Researcher: This site on the signal recognition particle 19 kDa protein of Caldiarchaeum subterraneum mixes hydrophobic side chains and open backbone groups with many arginines. A binder must cover the greasy parts while leaving the polar groups with partners or access to water. How does a nanobody manage that?

Target sequence: MIRREGLILWPVYFDSKSSRKQGRRVSRGLAVQRPSADDLAAACRRLGYEVEKNDAAYPRRWSRRTGYVVVKPRPKISKNMFLKMVAEELRKHGK

Starting nanobody: QWQLVESGGGLVQAGGSLRLSCTASGFPSIPDMMGWYRQTAGNEREWVALIMADGETSYADSVKGRFTISRDNAKNTVYLQMNSLKPEDTAVYYCTAFEERPDGYTFEYWGQGTPVTVSS

Co-folded model of the target and the binder:
Amino acid sequence: MIRREGLILWPVYFDSKSSRKQGRRVSRGLAVQRPSADDLAAACRRLGYEVEKNDAAYPRRWSRRTGYVVVKPRPKISKNMFLKMVAEELRKHGK
Amino acid sequence: QWQLVESGGGLVQAGGSLRLSCTASGFPSIPDMMGWYRQTAGNEREWVALIMADGETSYADSVKGRFTISRDNAKNTVYLQMNSLKPEDTAVYYCTAFEERPDGYTFEYWGQGTPVTVSS
Repeated sequence: MIRREGLILWPVYFDSKSSRKQGRRVSRGLAVQRPSADDLAAACRRLGYEVEKNDAAYPRRWSRRTGYVVVKPRPKISKNMFLKMVAEELRKHGK
Repeated sequence: QWQLVESGGGLVQAGGSLRLSCTASGFPSIPDMMGWYRQTAGNEREWVALIMADGETSYADSVKGRFTISRDNAKNTVYLQMNSLKPEDTAVYYCTAFEERPDGYTFEYWGQGTPVTVSS
């Protein structure tokens, strides 16, 4: 049995083309179009975190098999603040 | 202590069916998401299906229409009904669970696996 500690982030959290019901967790003004797990991994690594990617499709957005990322170590700020930091980093990268 | 206990694996002929079960115990709350991955020797684990606590599901293309994931939240158990099995479905099937803690961190848990062999 294996337990892995880390913050799990799904690309749908940051996707301007997804509703909150579909899984978006940041405002559309902070979101980016069709983010990938690679985009998330790059953004989190630029913020100074270790990142792993895993395969899957988010159930409420099953048609996009984006996978997800595991971010380590645990961020020292709230999850909501961290999601905003990642969203801002994604927007910078996608300029 | 937490446990993920898988059962229902075994040997079956192609075209047959198996039902896998995985019971989560020792978790402080119902895991946000549970699911199944599978692995053949020498390969990375392959995603099979996920299910949310509210029942929303997702499936890999290779199993859509043949496999059905379900969960019983009262028993903290997830099921994988595998129909129309093919030799390429032969793998060790791992139960997974995702638990979000109050501090926002998510633990990803993996069972020890249950082997499934589909003979031609």

Modeller: All structures and binding effects here are computed, not measured. Numbering is sequential along each chain, not an antibody scheme. At the start, the binder's CDR2 meets the target loop around A57, P59 and R60, while CDR3 lies along the target strand containing L7 and I8. Substitutions are always in the binder, and each design is compared with the parent sequence, the best one so far.

Researcher: What happens with S58T and F107Y?

Modeller: The design is a much poorer predicted binder. In the parent sequence, S58 in CDR2 hydrogen-bonds to the backbone of target A57 and nestles against target P59 and W62, while F107 in CDR3 contacts target R3 and E5. The variant has no reliable bound arrangement, and neither substitution can be singled out.

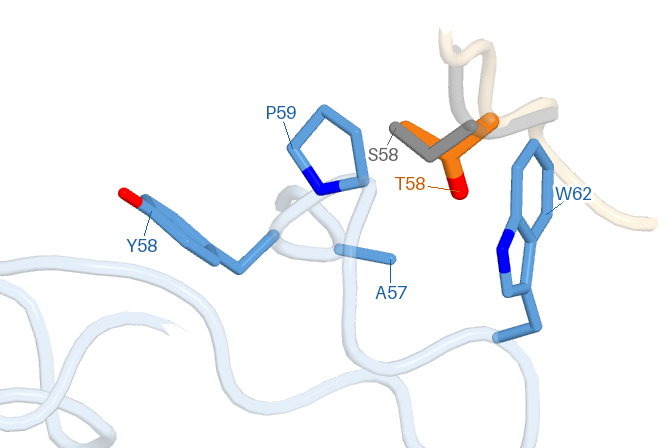
S58T beside target A57, P59 and W62, with the old side chain gray, the new one orange and target residues blue. Here and below, any dashes link polar atoms that lie close in one sampled model; the text counts only contacts that most of the models share.

Researcher: And Y105F, in CDR3?

Modeller: This one is expected to be a stronger binder. Y105 lies against target G6, L7, R74 and P75, hydrogen-bonding to the backbone of the last two. Phenylalanine lacks the hydroxyl and settles against target L7, S78 and K79. A purely hydrophobic ring may suit this patch better than one tethered by hydrogen bonds. Y105F is carried forward.

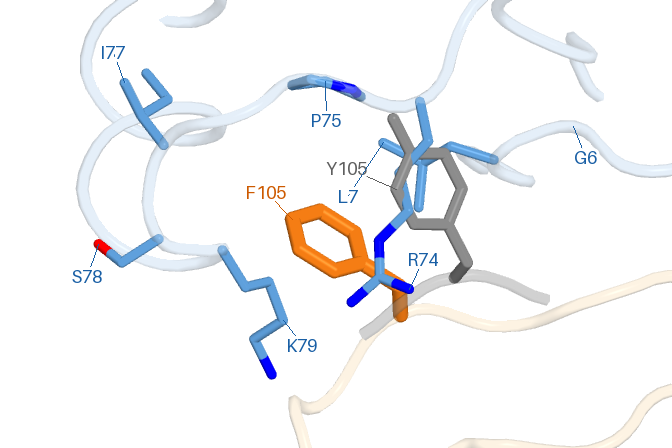
Y105F with target L7, R74, P75, S78 and K79.

Researcher: How about E56Q with E108L?

Modeller: That pair gives a far poorer predicted binder. E56 in CDR2 only grazes target P59, R60 and R61. E108 in CDR3 is more engaged: it pairs backbone to backbone with target R4, contacts target I8 and hydrogen-bonds to target Y68. Both negative charges disappear, but no dependable complex emerges to show what follows.

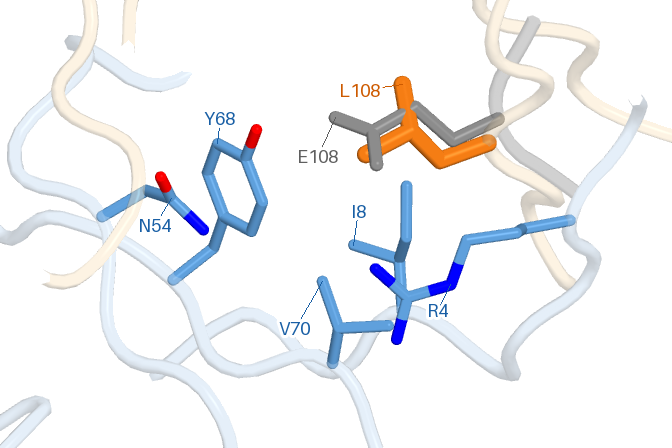
E108L near target R4, I8 and Y68.

Researcher: What does G104Q do?

Modeller: Predicted binding is essentially unchanged. G104 in CDR3 brushes target R25 and K79, and glutamine scarcely reaches that same lysine. The salt bridge from binder D103 to target R74 disappears without evident cost. The parent sequence keeps glycine.

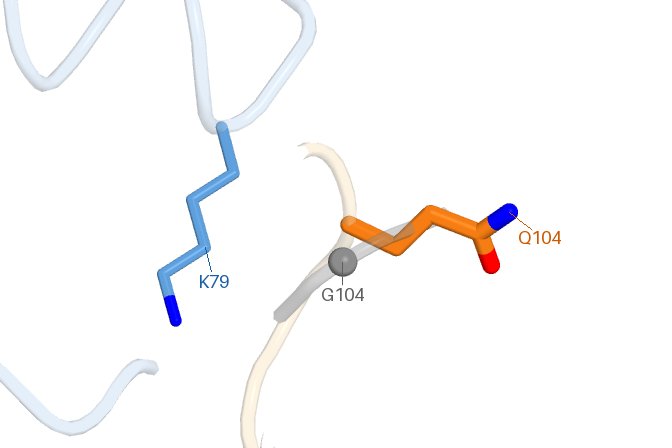
G104Q beside target K79.

Researcher: What about T106Y and Y109A, both in CDR3?

Modeller: A much weaker binder is expected. T106 rests on target I8 and shares a backbone hydrogen bond with it, while Y109 lies against target R3. A ring at 106 could crowd the paired strands, and alanine at 109 removes packing surface, but without a credible placement both remain conjecture.

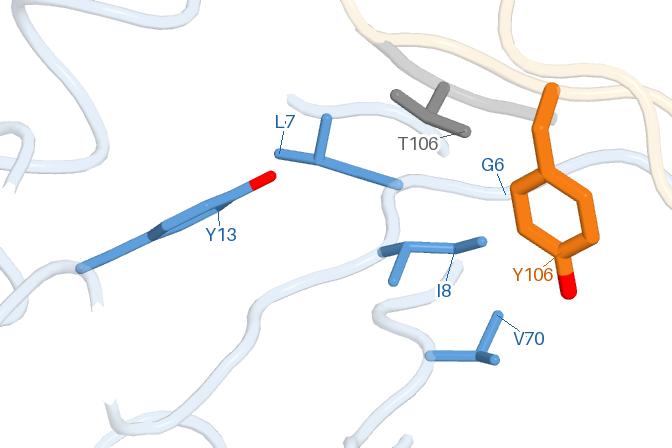
T106Y with target L7, I8 and Y13.

Researcher: Suppose E56R, S58N and F105L come together?

Modeller: They make a much poorer predicted binder, with no settled binding mode. Arginine brings positive charge near target R60 and R61, asparagine enlarges the residue bonded to target A57, and leucine replaces the ring against target L7 and K79. Any of these could contribute.

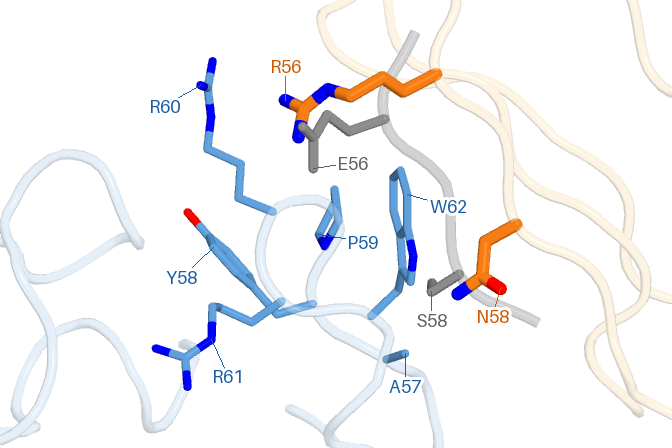
S58N and E56R near target A57, P59, R60 and R61.

Researcher: And E108L alone?

Modeller: On this parent sequence it is expected to be a far weaker binder. Leucine cannot reproduce the glutamate's side-chain hydrogen bond to target Y68, although its backbone could still pair with the target. The modelled complex is too uncertain to establish the cause.

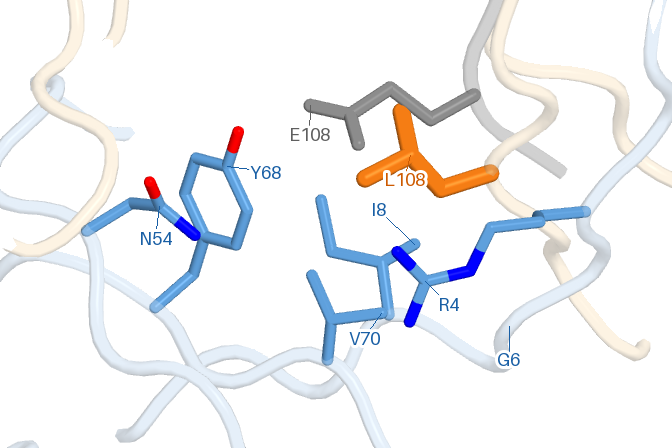
E108L among target R4, G6, I8 and Y68.

Researcher: How do S58Y and D103Y fare?

Modeller: The result is a much poorer predicted binder. One tyrosine replaces the small serine against target A57 and P59, and the other removes the CDR3 charge that pairs with target R74. Crowding at 58 is plausible, but there is no trustworthy structure, and the two effects cannot be separated.

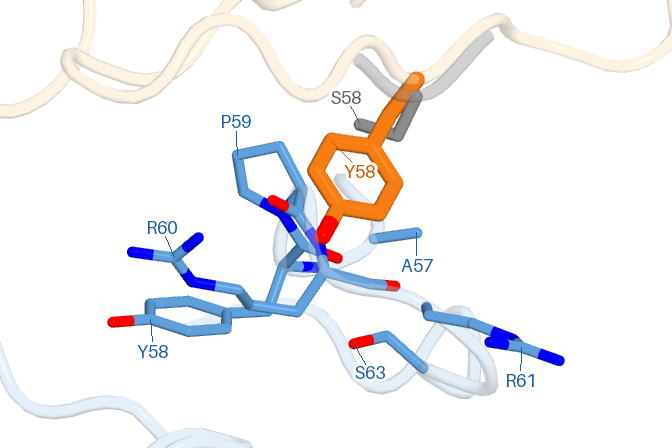
S58Y, laid onto the parent sequence's pose, near target A57, P59 and R60.

Researcher: What about T106F?

Modeller: This design is expected to be a much weaker binder, and it has no convincing docked position. Threonine is compact and beta-branched, which suits a strand paired with target I8. I infer that an aromatic ring is too bulky for that arrangement.

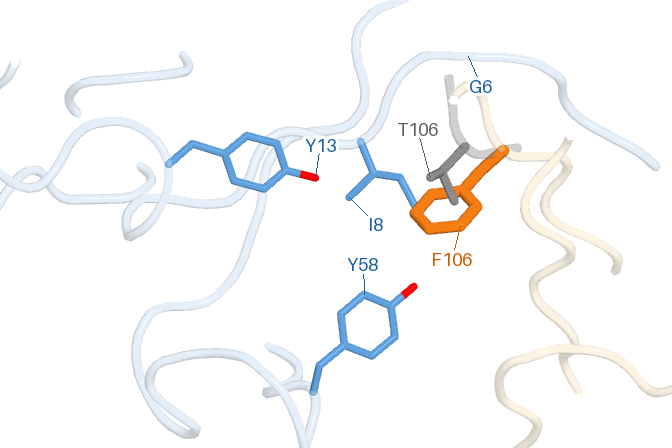
T106F with target G6, I8, Y13 and Y58.

Researcher: Take E100I, G104P and E108D.

Modeller: Together they yield a far poorer predicted binder. In the parent sequence, E100 forms a salt bridge with target R25, which isoleucine cannot make. Proline restricts the CDR3 backbone at 104, and aspartate shortens the reach toward target Y68. With the complex unresolved, their shares are unknown.

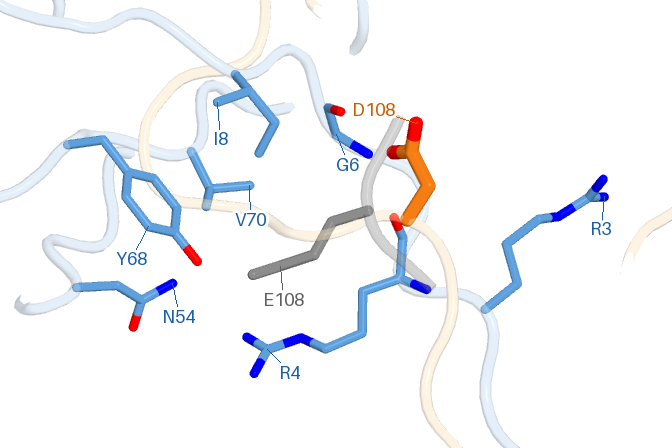
E108D, laid onto the parent sequence's pose, near target R4, I8 and Y68.

Researcher: What comes of E56Q with E99Y?

Modeller: A much stronger binder is expected. Where E56 only skims the target loop, Q56 lies against target R60. Position 99 in CDR3 makes no persistent target contact as either residue. Elsewhere, binder F98 gains contact with target W10, and binder W2 leaves target M1, I2 and R3. Tyrosine might reshape CDR3 indirectly, but the contacts do not settle which substitution matters. Both enter the parent sequence.

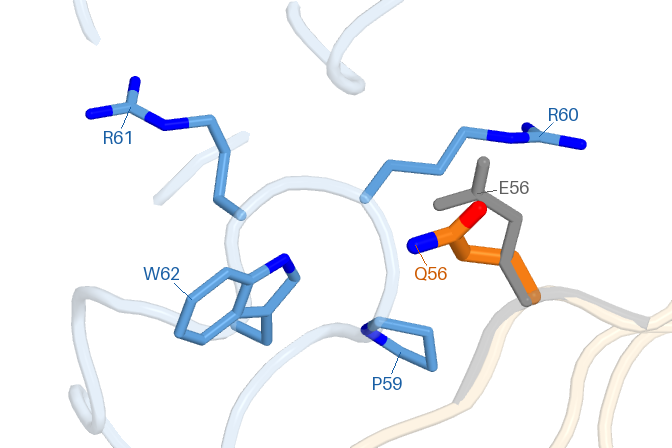
E56Q beside target P59, R60, R61 and W62.

Researcher: And D54H with G104D?

Modeller: That is a much poorer predicted binder. D54 in CDR2 has a salt bridge to target R60, whereas histidine makes no lasting contact. D104 gains a backbone hydrogen bond to target K79 and a salt bridge to target R74, while binder D103 loses its own bridge to that arginine. Binder E100 also gains one to target R25. These gains seem not to repay the loss of D54, or perhaps of glycine's flexibility.

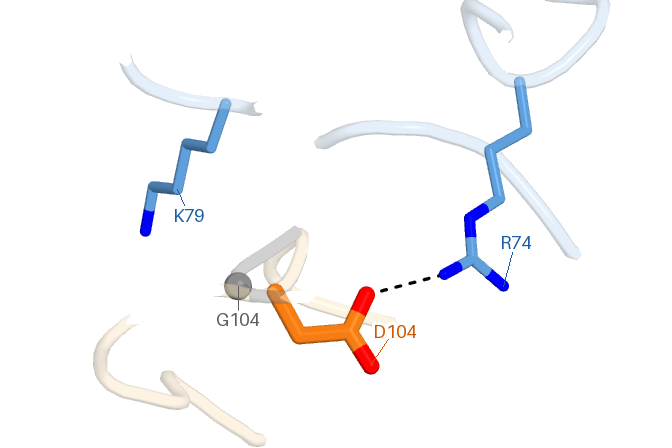
G104D with target R74 and K79.

Researcher: How about T57A, F107Y and E108L?

Modeller: This combination is a better predicted binder. Position 57 in CDR2 stays at the fringe, near target P59. Y107 keeps the phenylalanine's contacts with target G6 and L7 and exchanges target R74 for R4. In this parent sequence, E108 sits close to the like charge of target E5. Leucine removes that repulsion, extends backbone pairing from target E5 to G6 as well, and leans on target Y68 instead of hydrogen-bonding to it. Binder Y37, L50 and F105 gain contacts with target Y68, A56 and R74, respectively.

Since E108L alone is strongly unfavorable on an earlier parent sequence, its effect probably depends on the surrounding residues. No single substitution earns the credit, and all three are carried forward.

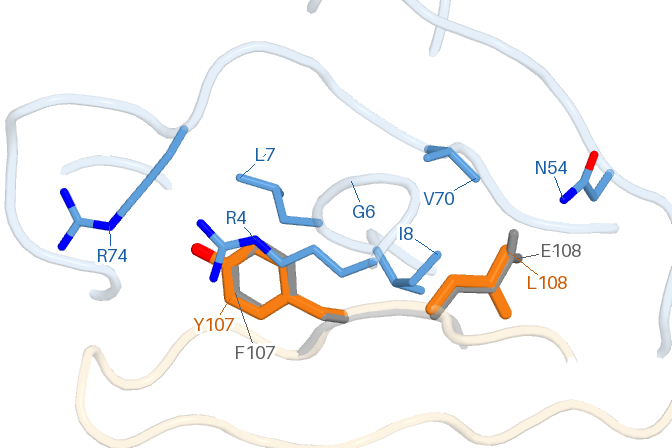
E108L and F107Y with target R4, G6, L7, I8 and R74.

Researcher: What does G104Y give?

Modeller: It gives a far poorer predicted binder, with no well-defined complex. Glycine hardly meets target K79, so there is little direct contact to lose. Glutamine is tolerated here on an earlier parent sequence, which suggests that the loop can take a flexible side chain more easily than a bulky ring.

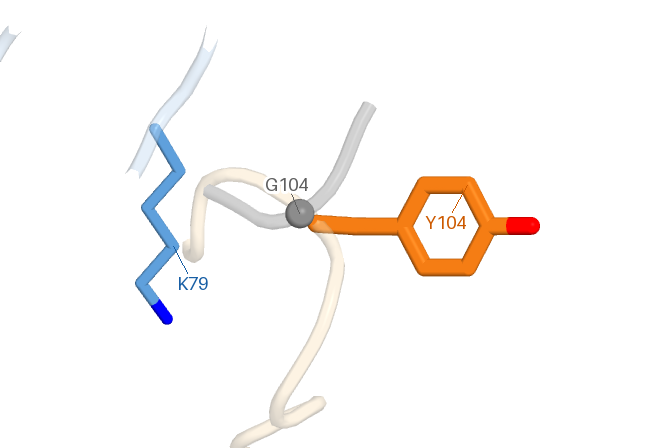
G104Y beside target K79.

Researcher: And T106Y, L108M and Y109M?

Modeller: The design is expected to be a much weaker binder. Y106 keeps the backbone bond to target I8 but loses threonine's packing there. M108 touches target I8 and Y68 but lacks the backbone bonds to target E5 and G6. Y109 rests against target I2 and R4, whereas methionine only brushes target I2 and E5. Binder L4 and F27 also lose target I2, and binder Y37 loses its packing against target Y68. Although F105 gains target S78, the overall picture suggests a loosened strand.

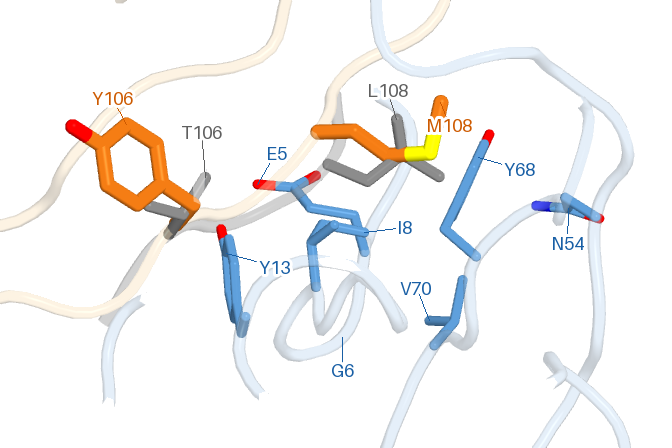
L108M and T106Y with target E5, G6, I8 and Y68.

Researcher: What about T106S?

Modeller: It is a poorer predicted binder. Serine preserves the backbone hydrogen bond to target I8 but loses the side-chain packing. That points to threonine's methyl group as useful, perhaps along with its preference for strand geometry.

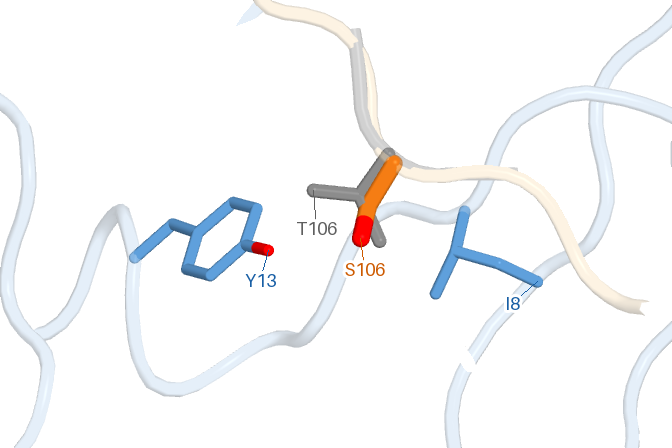
T106S beside target I8 and Y13.

Researcher: How does the design with S58Q, R101Y and L108R compare?

Modeller: It is expected to be a far weaker binder. Replacing R101 in CDR3 removes a positive charge near target R4, which in principle could help. However, glutamine lengthens the residue against target A57, and arginine puts a charge where leucine meets target Y68. No reliable structure is available to distinguish these effects.

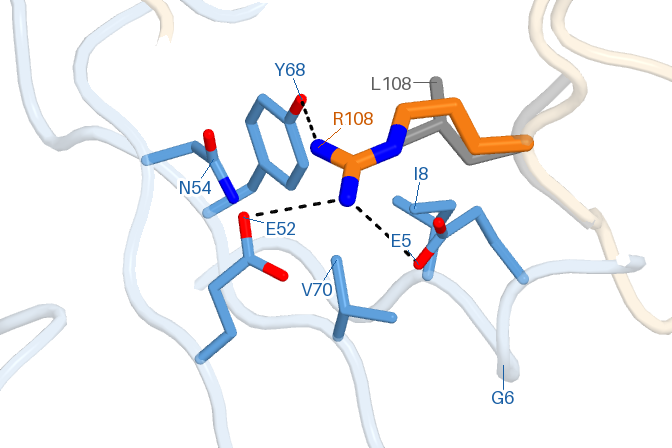
L108R among target E5, G6, I8 and Y68.

Researcher: And S58V?

Modeller: Valine makes a poorer predicted binder. It contacts target A57 and P59 but has no hydroxyl for serine's hydrogen bond to the A57 backbone. Binder L50 also loses contact with target P59. The added hydrophobic surface apparently fails to replace a well-placed polar bond.

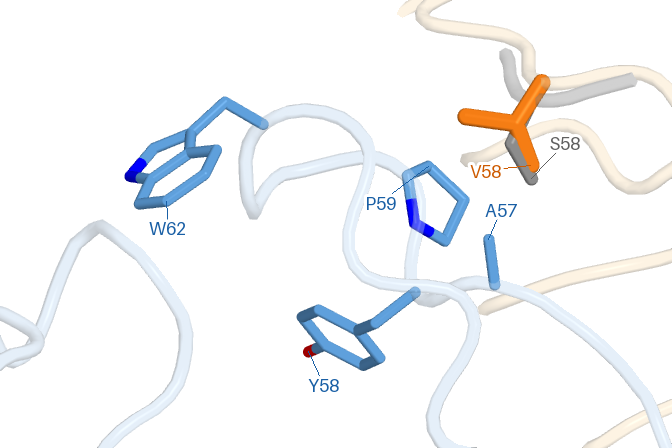
S58V beside target A57, P59 and W62.

Researcher: What happens with L50I, D103E and T106Y?

Modeller: A much weaker binder is expected, and its placement is uncertain. Isoleucine moves the branch point of the CDR2 residue that covers target W10, A56 and P59. Glutamate lengthens the partner of target R74, and tyrosine adds bulk beside target I8. The outcome matches the other designs with a ring at 106, without isolating that substitution.

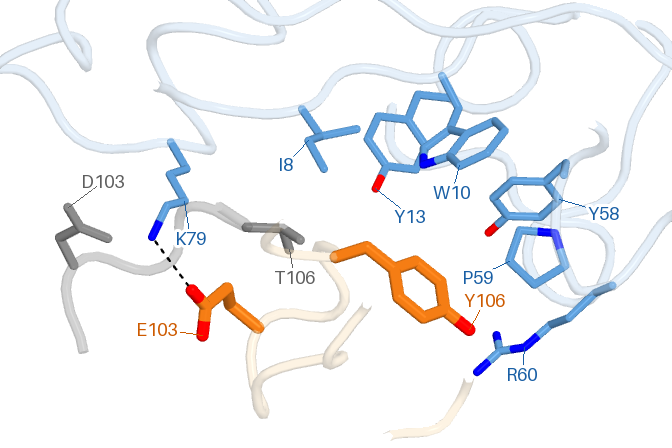
T106Y and D103E with target I8, W10, Y13 and K79.

Researcher: Which design is best overall?

Modeller: The one carrying E56Q, T57A, E99Y, Y105F, F107Y and E108L. It is a far better predicted binder than the starting nanobody, and its interface is modelled with confidence.

Its sequence: QWQLVESGGGLVQAGGSLRLSCTASGFPSIPDMMGWYRQTAGNEREWVALIMADGQASYADSVKGRFTISRDNAKNTVYLQMNSLKPEDTAVYYCTAFYERPDGFTYLYWGQGTPVTVSS

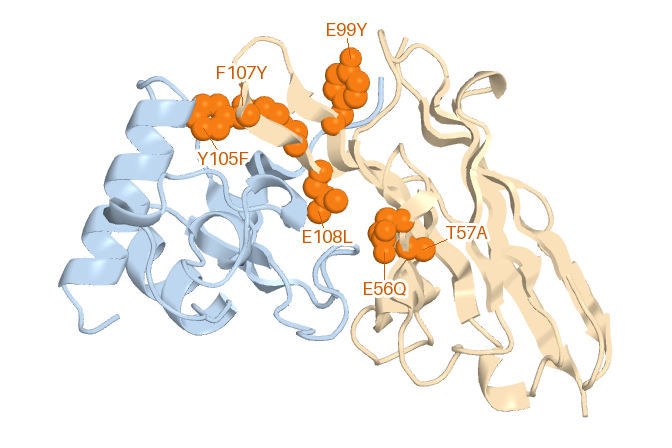
The whole final complex, with the target pale blue, the binder pale orange and side chains that differ from the start as orange spheres.

Researcher: So what does this target want from a binder?

Modeller: The predictions favor a CDR3 whose backbone pairs with target E5, G6 and I8. They prefer threonine at binder position 106 and phenylalanine at 105, where the ring reaches target L7, P75 and F82. Binder F98 covers target I8, W10 and Y68, and binder Y109 meets target I2 and R4. Y107 and L108 are favored as a set with binder A57, as Q56 is with Y99.

On the other side of the site, the favored design places binder M33, W47, L50 and M52 over the patch formed by target W10 and the loop around P59. Binder S58 supplies a small hydrogen-bonding side chain for the target A57 backbone, and binder D54 a negative charge for target R60.

The predictions argue against aromatic rings at binder positions 104 and 106, trimming 106 to serine, or replacing S58 with valine, and every design with another larger residue at 58 also fares poorly. They also caution against transferring leucine at 108 without the substitutions that accompany it.